# Designing a minibinder for a PIN domain protein

The target is a PIN domain protein from *Treponema primitia*.

Target sequence: MEKVFIDSDIILDVLLYRDPFALPAAELFELGSNSNVQLFTTPVVLANVFYMLRKSFGNDKAKTKLYELRSIIHIVPINEKTVDSGLSSKFSDFEDSLQYFAAKENKITILVTRNTKDYPIKDMAVQTAEEYIKSRTDGTDG

Starting binder: SDEARERAAKLLDAFLANSSDFPEDIVEKIRELFAKYGRNFALALIIVNAIDKLLAKDDEDAEEKVKEFLEKMLEKFEEKYEEEEE

Structure prediction before any mutation:
Amino acid sequence: MEKVFIDSDIILDVLLYRDPFALPAAELFELGSNSNVQLFTTPVVLANVFYMLRKSFGNDKAKTKLYELRSIIHIVPINEKTVDSGLSSKFSDFEDSLQYFAAKENKITILVTRNTKDYPIKDMAVQTAEEYIKSRTDGTDG
Amino acid sequence: SDEARERAAKLLDAFLANSSDFPEDIVEKIRELFAKYGRNFALALIIVNAIDKLLAKDDEDAEEKVKEFLEKMLEKFEEKYEEEEE
Repeated sequence: MEKVFIDSDIILDVLLYRDPFALPAAELFELGSNSNVQLFTTPVVLANVFYMLRKSFGNDKAKTKLYELRSIIHIVPINEKTVDSGLSSKFSDFEDSLQYFAAKENKITILVTRNTKDYPIKDMAVQTAEEYIKSRTDGTDG
Repeated sequence: SDEARERAAKLLDAFLANSSDFPEDIVEKIRELFAKYGRNFALALIIVNAIDKLLAKDDEDAEEKVKEFLEKMLEKFEEKYEEEEE
């Protein structure tokens, strides 16, 4: 079962309905919900998602949406090692470095994001949700 | 899959339970979409979250915008999937 890391934009594309990105991101969540893939993110991503959801929906509905999301995603930790790795890295965005190192520390080799340029890395497959979904339907003979 | 269909049904039930203010014609359109495309948890996510976003704007015409969205989604899904009725 493939392990796939998702960032804040993928989650927000669904939960804030951001067209035209929402549908491929929702298709990825469907793969996670039926155990075809394992979806992962970090507490930092969830905090950012909550902040954005609260602005649109208020505190109670934002918590409800995160609670439901947790039924289909797994959380990987961010600890001192993760932070120190991010601080030592050349990532231009420190938050992106935390996502990368959390994924790497948990042996996740596929990272799905809306802006693949945010992760200029070579040791993971960095894809958009649309690219990932297409690669599963077009790729192997299954 | 059966799991995806079950999750979609639970999502719809929870959504409708929390939205007692919906006019009956909106509820019927939501149920029609789920009956035709019930295997699609992705479509359930899109519908629920798009409706929530439209209602969150607190516009006086939010209910009409929801109806327009549902009609467009019905057309889009029929074109994309060429639904075959059984």

All structures and outcomes here are computed, with each effect judged by comparing predicted interfaces and none measured.

## Round 1: N49A/E86Q

According to the structural model, N49A/E86Q decreases binding to the target. On binder helix 3, N49 rests against target L15 and hydrogen-bonds to target K65. Alanine keeps the packing but cannot form that bond, a plausible source of the loss, since binder position 86 makes no lasting contact either way. The starting design remains the reference, the best so far.

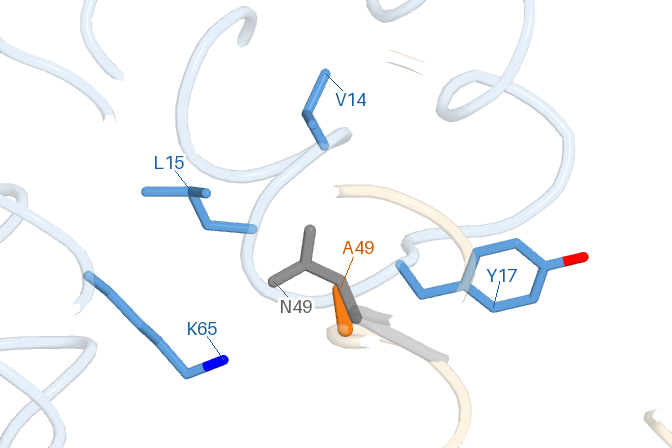
N49A beside target V14, L15, Y17 and K65, with the old side chain gray, the new one orange and target residues blue. In every panel, a dashed line is a polar contact in that particular model; the text goes by what most predictions agree on, which may be fewer bonds.

## Round 2: R39N/N49Y

The R39N/N49Y variant is predicted to bind much less strongly. The model cannot place it reliably, so its contacts are unknown. Binder loop residue R39 had no stable partner, which points suspicion at tyrosine being too large for the site between target L15 and K65.

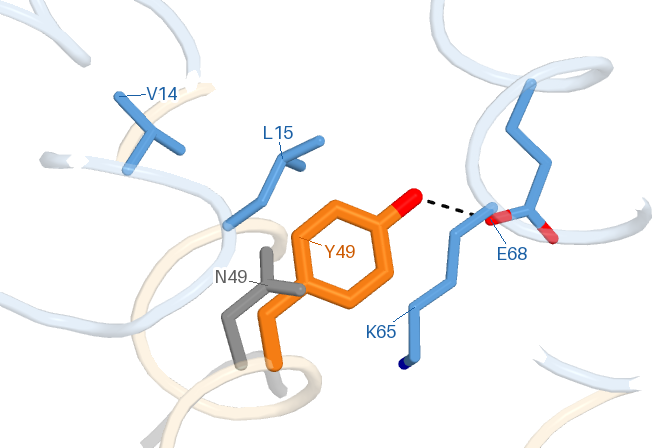
N49Y with target V14, L15, K65 and E68.

## Round 3: A50Y/A56S

Basically, A50Y/A56S leaves predicted binding about where it was. Both helix 3 replacements keep their partners, tyrosine lying against target Y17 and serine against target F57. Binder K53 loses a hydrogen bond and binder F69 a packing contact, at no evident net cost. Neither mutation is kept.

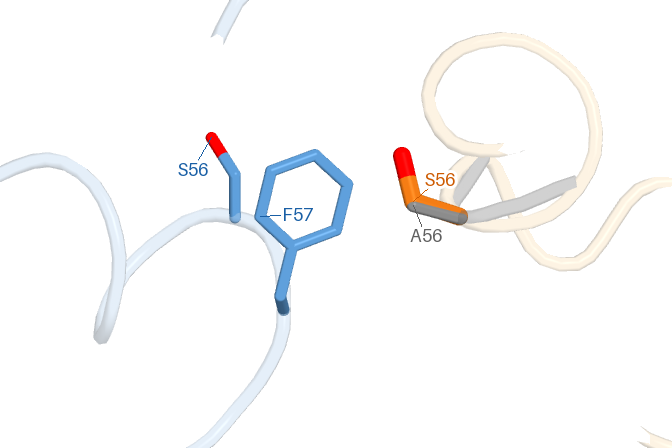
Binder A56S with target S56 and F57.

## Round 4: A4S/A42G

Here is the call for A4S/A42G: predicted binding is up. In binder helix 1, A4 only grazed target E30 and N34, whereas serine can donate a hydrogen bond to the E30 carboxylate. In helix 3, glycine gives up alanine's packing on target A26, E27 and E30 but retains the backbone bond to E30.

Binder R7 also gains a hydrogen bond to target S33, and binder I46 reaches target V14. A richer polar network may explain the gain, though the two mutations cannot be separated. This variant becomes the reference.

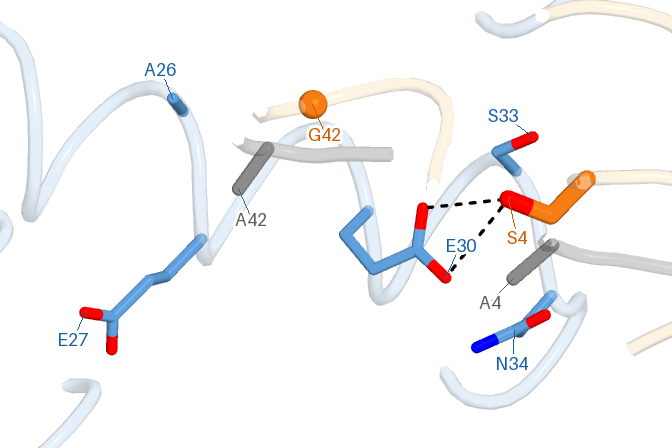
A4S and A42G with target A26, E27, E30, S33 and N34.

## Round 5: K53W/K80D

K53W/K80D yields a binder that is predicted to grip the target less firmly than the reference. Binder K53 hydrogen-bonded to the backbone of target L16 and Y17. Tryptophan trades those bonds for packing across target L16, S56 and F57. On binder helix 4, aspartate removes the salt bridge from K80 to target E27, and binder K76 loses its bridge to target D19. The added nonpolar contact apparently does not repay these losses.

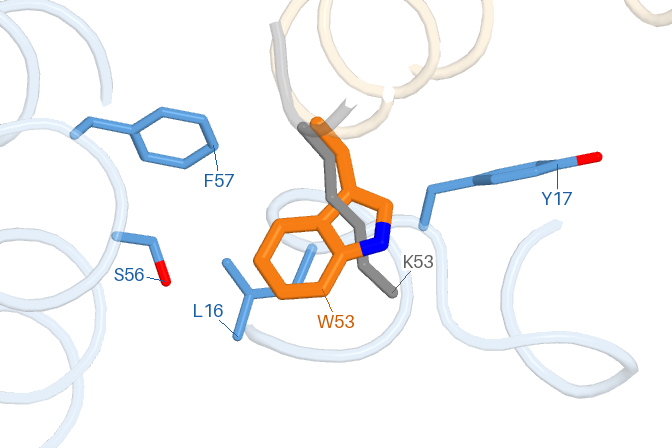
K53W with target L16, Y17, S56 and F57.

## Round 6: G42L/D52P

According to the structural model, G42L/D52P sharply decreases binding, leaving no dependable docked arrangement. Either mutation could be responsible. Leucine adds bulk where the binder backbone approaches target E30. Proline removes D52's salt bridges to target K61 and K65 and may also kink helix 3.

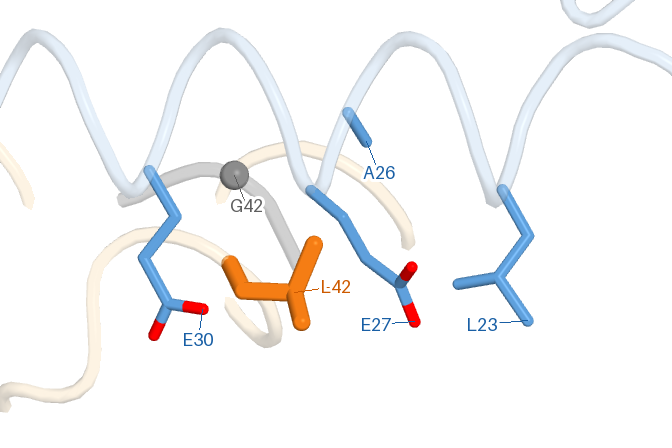
G42L with target L23, A26, E27 and E30.

## Round 7: F41E/K53E

The F41E/K53E variant is expected to bind far less strongly, and its placement is again uncertain. Binder F41 lay against target S33 and I72, and glutamate would put a charge on that partly nonpolar surface, near acidic target residues. At binder position 53, glutamate cannot donate lysine's hydrogen bonds to the target backbone. Both substitutions look chemically mismatched.

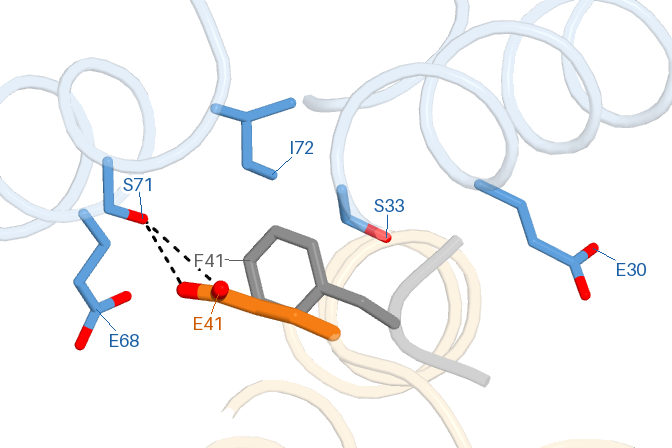
F41E with target E30, S33, E68, S71 and I72.

## Round 8: N49D/A56E

Basically, N49D/A56E pushes predicted binding steeply downward. Binder D49 keeps its contact with target L15 and forms a salt bridge to target K65, while binder E56 leaves target F57 for target S56. A new ion pair is thus no guarantee of improvement. Shedding water from a carboxylate beside leucine may be costly, as may losing the contact with the phenylalanine ring.

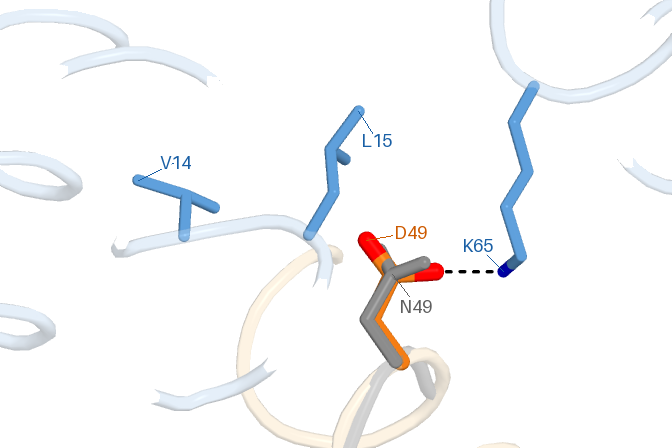
N49D with target V14, L15 and K65.

## Round 9: S1T/F41P

Here is the call for S1T/F41P: predicted binding is roughly flat. The binder's first residue lets go of target N34. Proline, lacking a backbone NH, loses F41's bond to target E30 and touches only target S33. The binder shifts, and new contacts from its G42, L43 and L45 to target S33, E30 and E68, respectively, may compensate. The reference is unchanged.

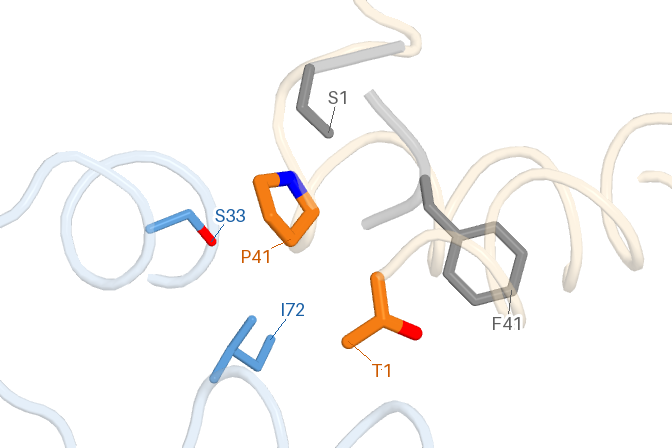
F41P and S1T with target S33 and I72, the old binder superimposed on the new pose.

## Round 10: Y37F/D52N

Y37F/D52N yields a binder expected to grip the target much less firmly than the reference. Position 37, on binder helix 2, has no persistent target contact with either ring. Binder D52, however, paired with target K61 and K65 and packed against target F57, while asparagine merely brushes K65. Since the two side chains are so similar in shape, the missing charge is the likeliest cause.

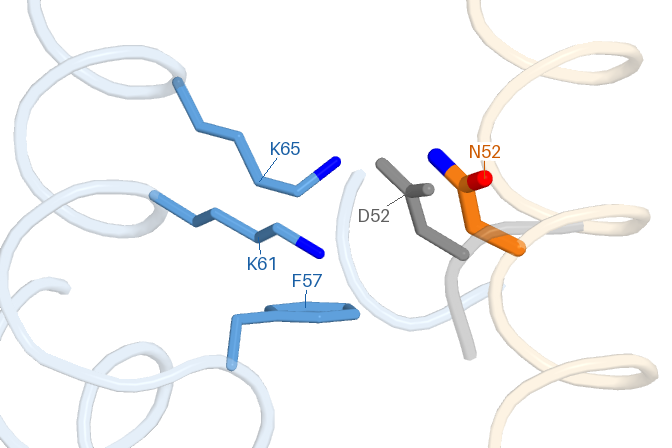
D52N with target F57, K61 and K65.

## Round 11: L11V/S19N

According to the structural model, L11V/S19N increases binding to the target. The smaller valine on binder helix 1 still meets target E68, which binder F41 now touches too. In the following binder loop, S19 had no stable partner, but the longer asparagine hydrogen-bonds to target K61. Its neighbor N18 engages target K61 and T64. Either a closer fit at E68 or the loop contacts could account for the gain, and both mutations enter the reference.

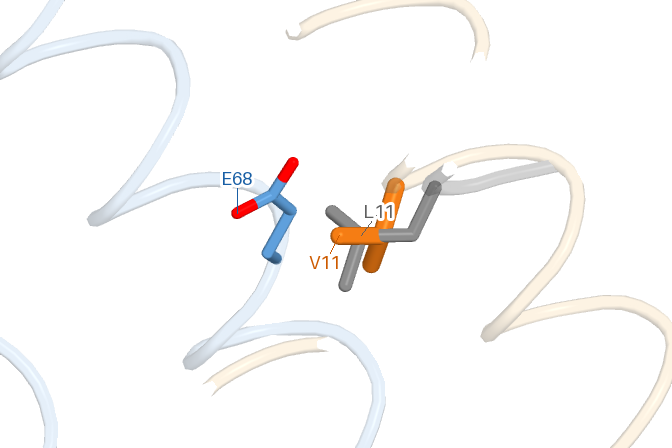
L11V with target E68.

## Round 12: R7K/N49S

The R7K/N49S variant is predicted to bind about as strongly as the reference. On binder helix 1, lysine packs against target S71 and I72 but loses arginine's hydrogen bonds to target S33 and S71. Serine preserves binder N49's bonds to target K65 and the V14 backbone and adds one to the L15 backbone. This suggests that a small, neutral, polar residue suits position 49, although a gain there could mask a loss at position 7. The pair is not retained.

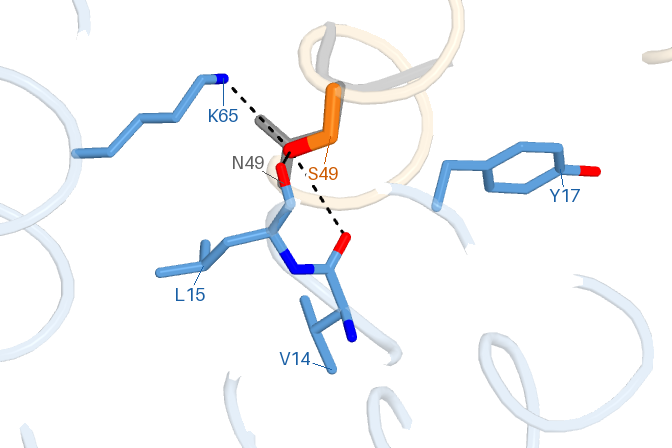
N49S with target V14, L15, Y17 and K65.

## Round 13: S4N/R7E

Basically, S4N/R7E drives predicted binding far downward. Binder N4 keeps the bond to target E30 and adds one to target S33. Glutamate at position 7, however, scarcely reaches target S71, losing arginine's hydrogen bonds and its packing on target I72. Lysine was tolerated in round 12, so a long, positive side chain may matter more here than any particular bond.

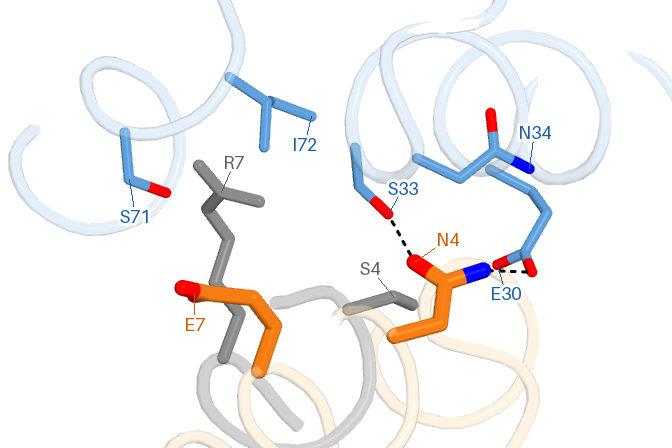
S4N and R7E with target E30, S33, N34, S71 and I72.

## Round 14: V11E/F41L

Here is the call for V11E/F41L: predicted binding is down. Binder E11 brings a negative charge close to target E68, where valine had packed. Binder L41 holds on to target E30, S33 and I72 but no longer reaches E68. Repulsion and reduced packing around that glutamate may both contribute.

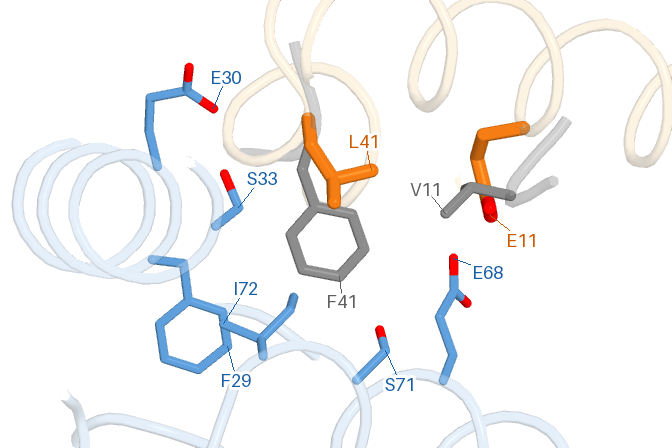
V11E and F41L with target F29, E30, S33, E68, S71 and I72.

## Round 15: N19W/A50I

N19W/A50I yields a binder whose modelled grip is much weaker than that of the reference. Tryptophan loses binder N19's hydrogen bond to target K61, and binder N18 disengages as well. Isoleucine packs against target Y17, as binder A50 did. Bulk alone is a poor explanation at position 50, which accepted tyrosine in round 3, and the contacts do not settle which mutation is costly.

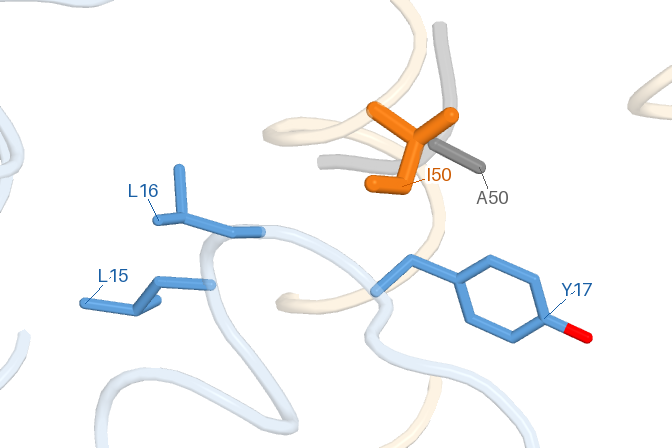
A50I with target L15, L16 and Y17.

## Round 16: E3R/I46L

According to the structural model, E3R/I46L leaves binding essentially unaffected. Arginine on binder helix 1 hydrogen-bonds to target S35, which E3 hardly touched. Leucine covers the same target residues as binder I46, namely Y17, A22, L23 and A26, so this nonpolar patch seems to accept either isomer. Binder N18 and N19 lose their contacts without a net penalty. The reference stands.

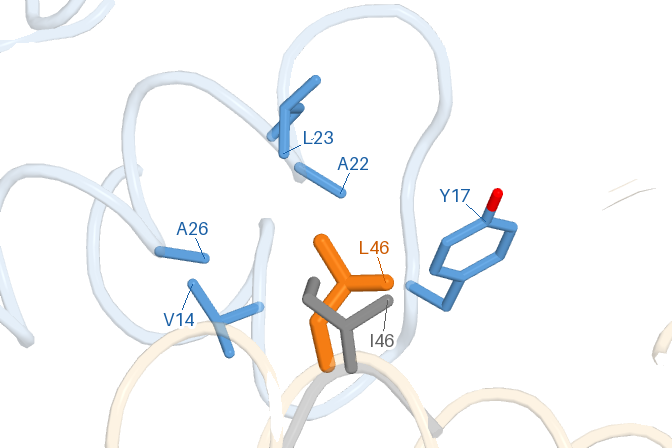
I46L with target V14, Y17, A22, L23 and A26.

## Round 17: E3S/A50G

The E3S/A50G variant is predicted to bind more strongly. Neither new residue makes much contact: binder S3 skims target S33, and binder G50 skims target Y17. Elsewhere, binder S4 bonds to target S33, I46 regains target V14, and F69 returns to target Y17, while the N18 and N19 contacts disappear. Smaller side chains may let their neighbors settle closer, but the contacts give no direct explanation. Both mutations are kept.

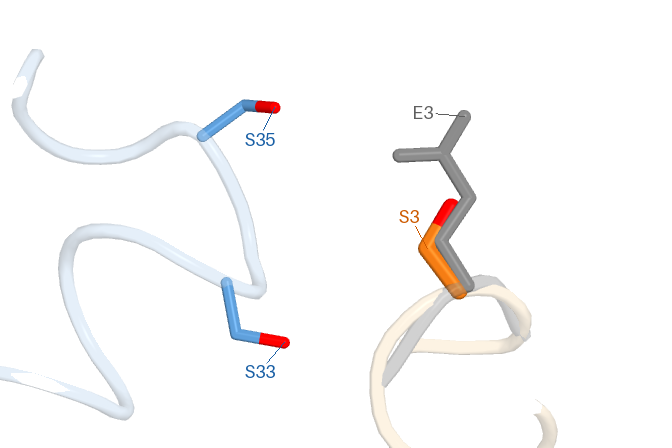
E3S with target S33 and S35.

## The final design

The best design overall is that of round 17, carrying E3S/A4S/L11V/S19N/A42G/A50G. It is predicted to bind far better than the start, with a confidently modelled interface.

Final binder: SDSSRERAAKVLDAFLANNSDFPEDIVEKIRELFAKYGRNFGLALIIVNGIDKLLAKDDEDAEEKVKEFLEKMLEKFEEKYEEEEE

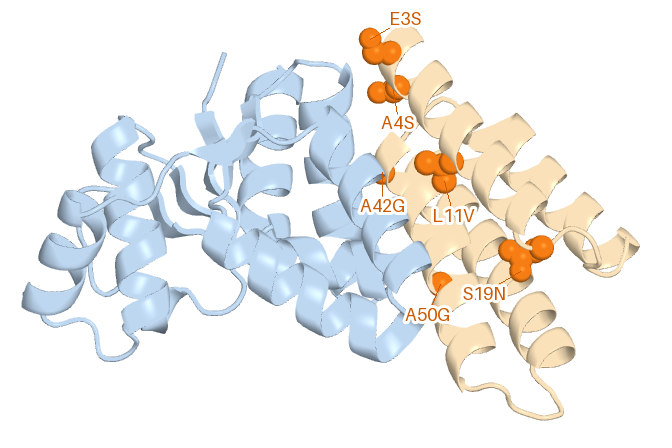
The whole final complex, with the target pale blue, the binder pale orange and side chains that differ from the start as orange spheres.

## What the target wants

The predictions favor a nonpolar core on binder helix 3, bordered by well-matched polar groups. Binder F41 covers target S33, E68 and I72, L45 meets target V14 and F29, and isoleucine or leucine at 46 fills the patch from target Y17 to A26. Binder A56 rests on target F57. From helix 4, F69 and M73 enclose target Y17, while K76 pairs with target D19.

Among the binder's polar positions, the models prefer aspartate at 52 for target K61 and K65, asparagine or serine at 49, and lysine at 53 for the target backbone. On helix 1, they favor a hydrogen-bond donor at 4 for target E30 and a long, basic residue at 7. Small residues at 3, 42 and 50 and valine at 11 accompany the predicted gains, while the loop contacts at 18 and 19 appear dispensable.

The predictions argue against losing the charge at 52, placing bulk at 42 or 49, and introducing acidic residues at 7, 11, 41, 49, 53, 56 or 80. Because every mutation was tested with a partner, these preferences remain inferences.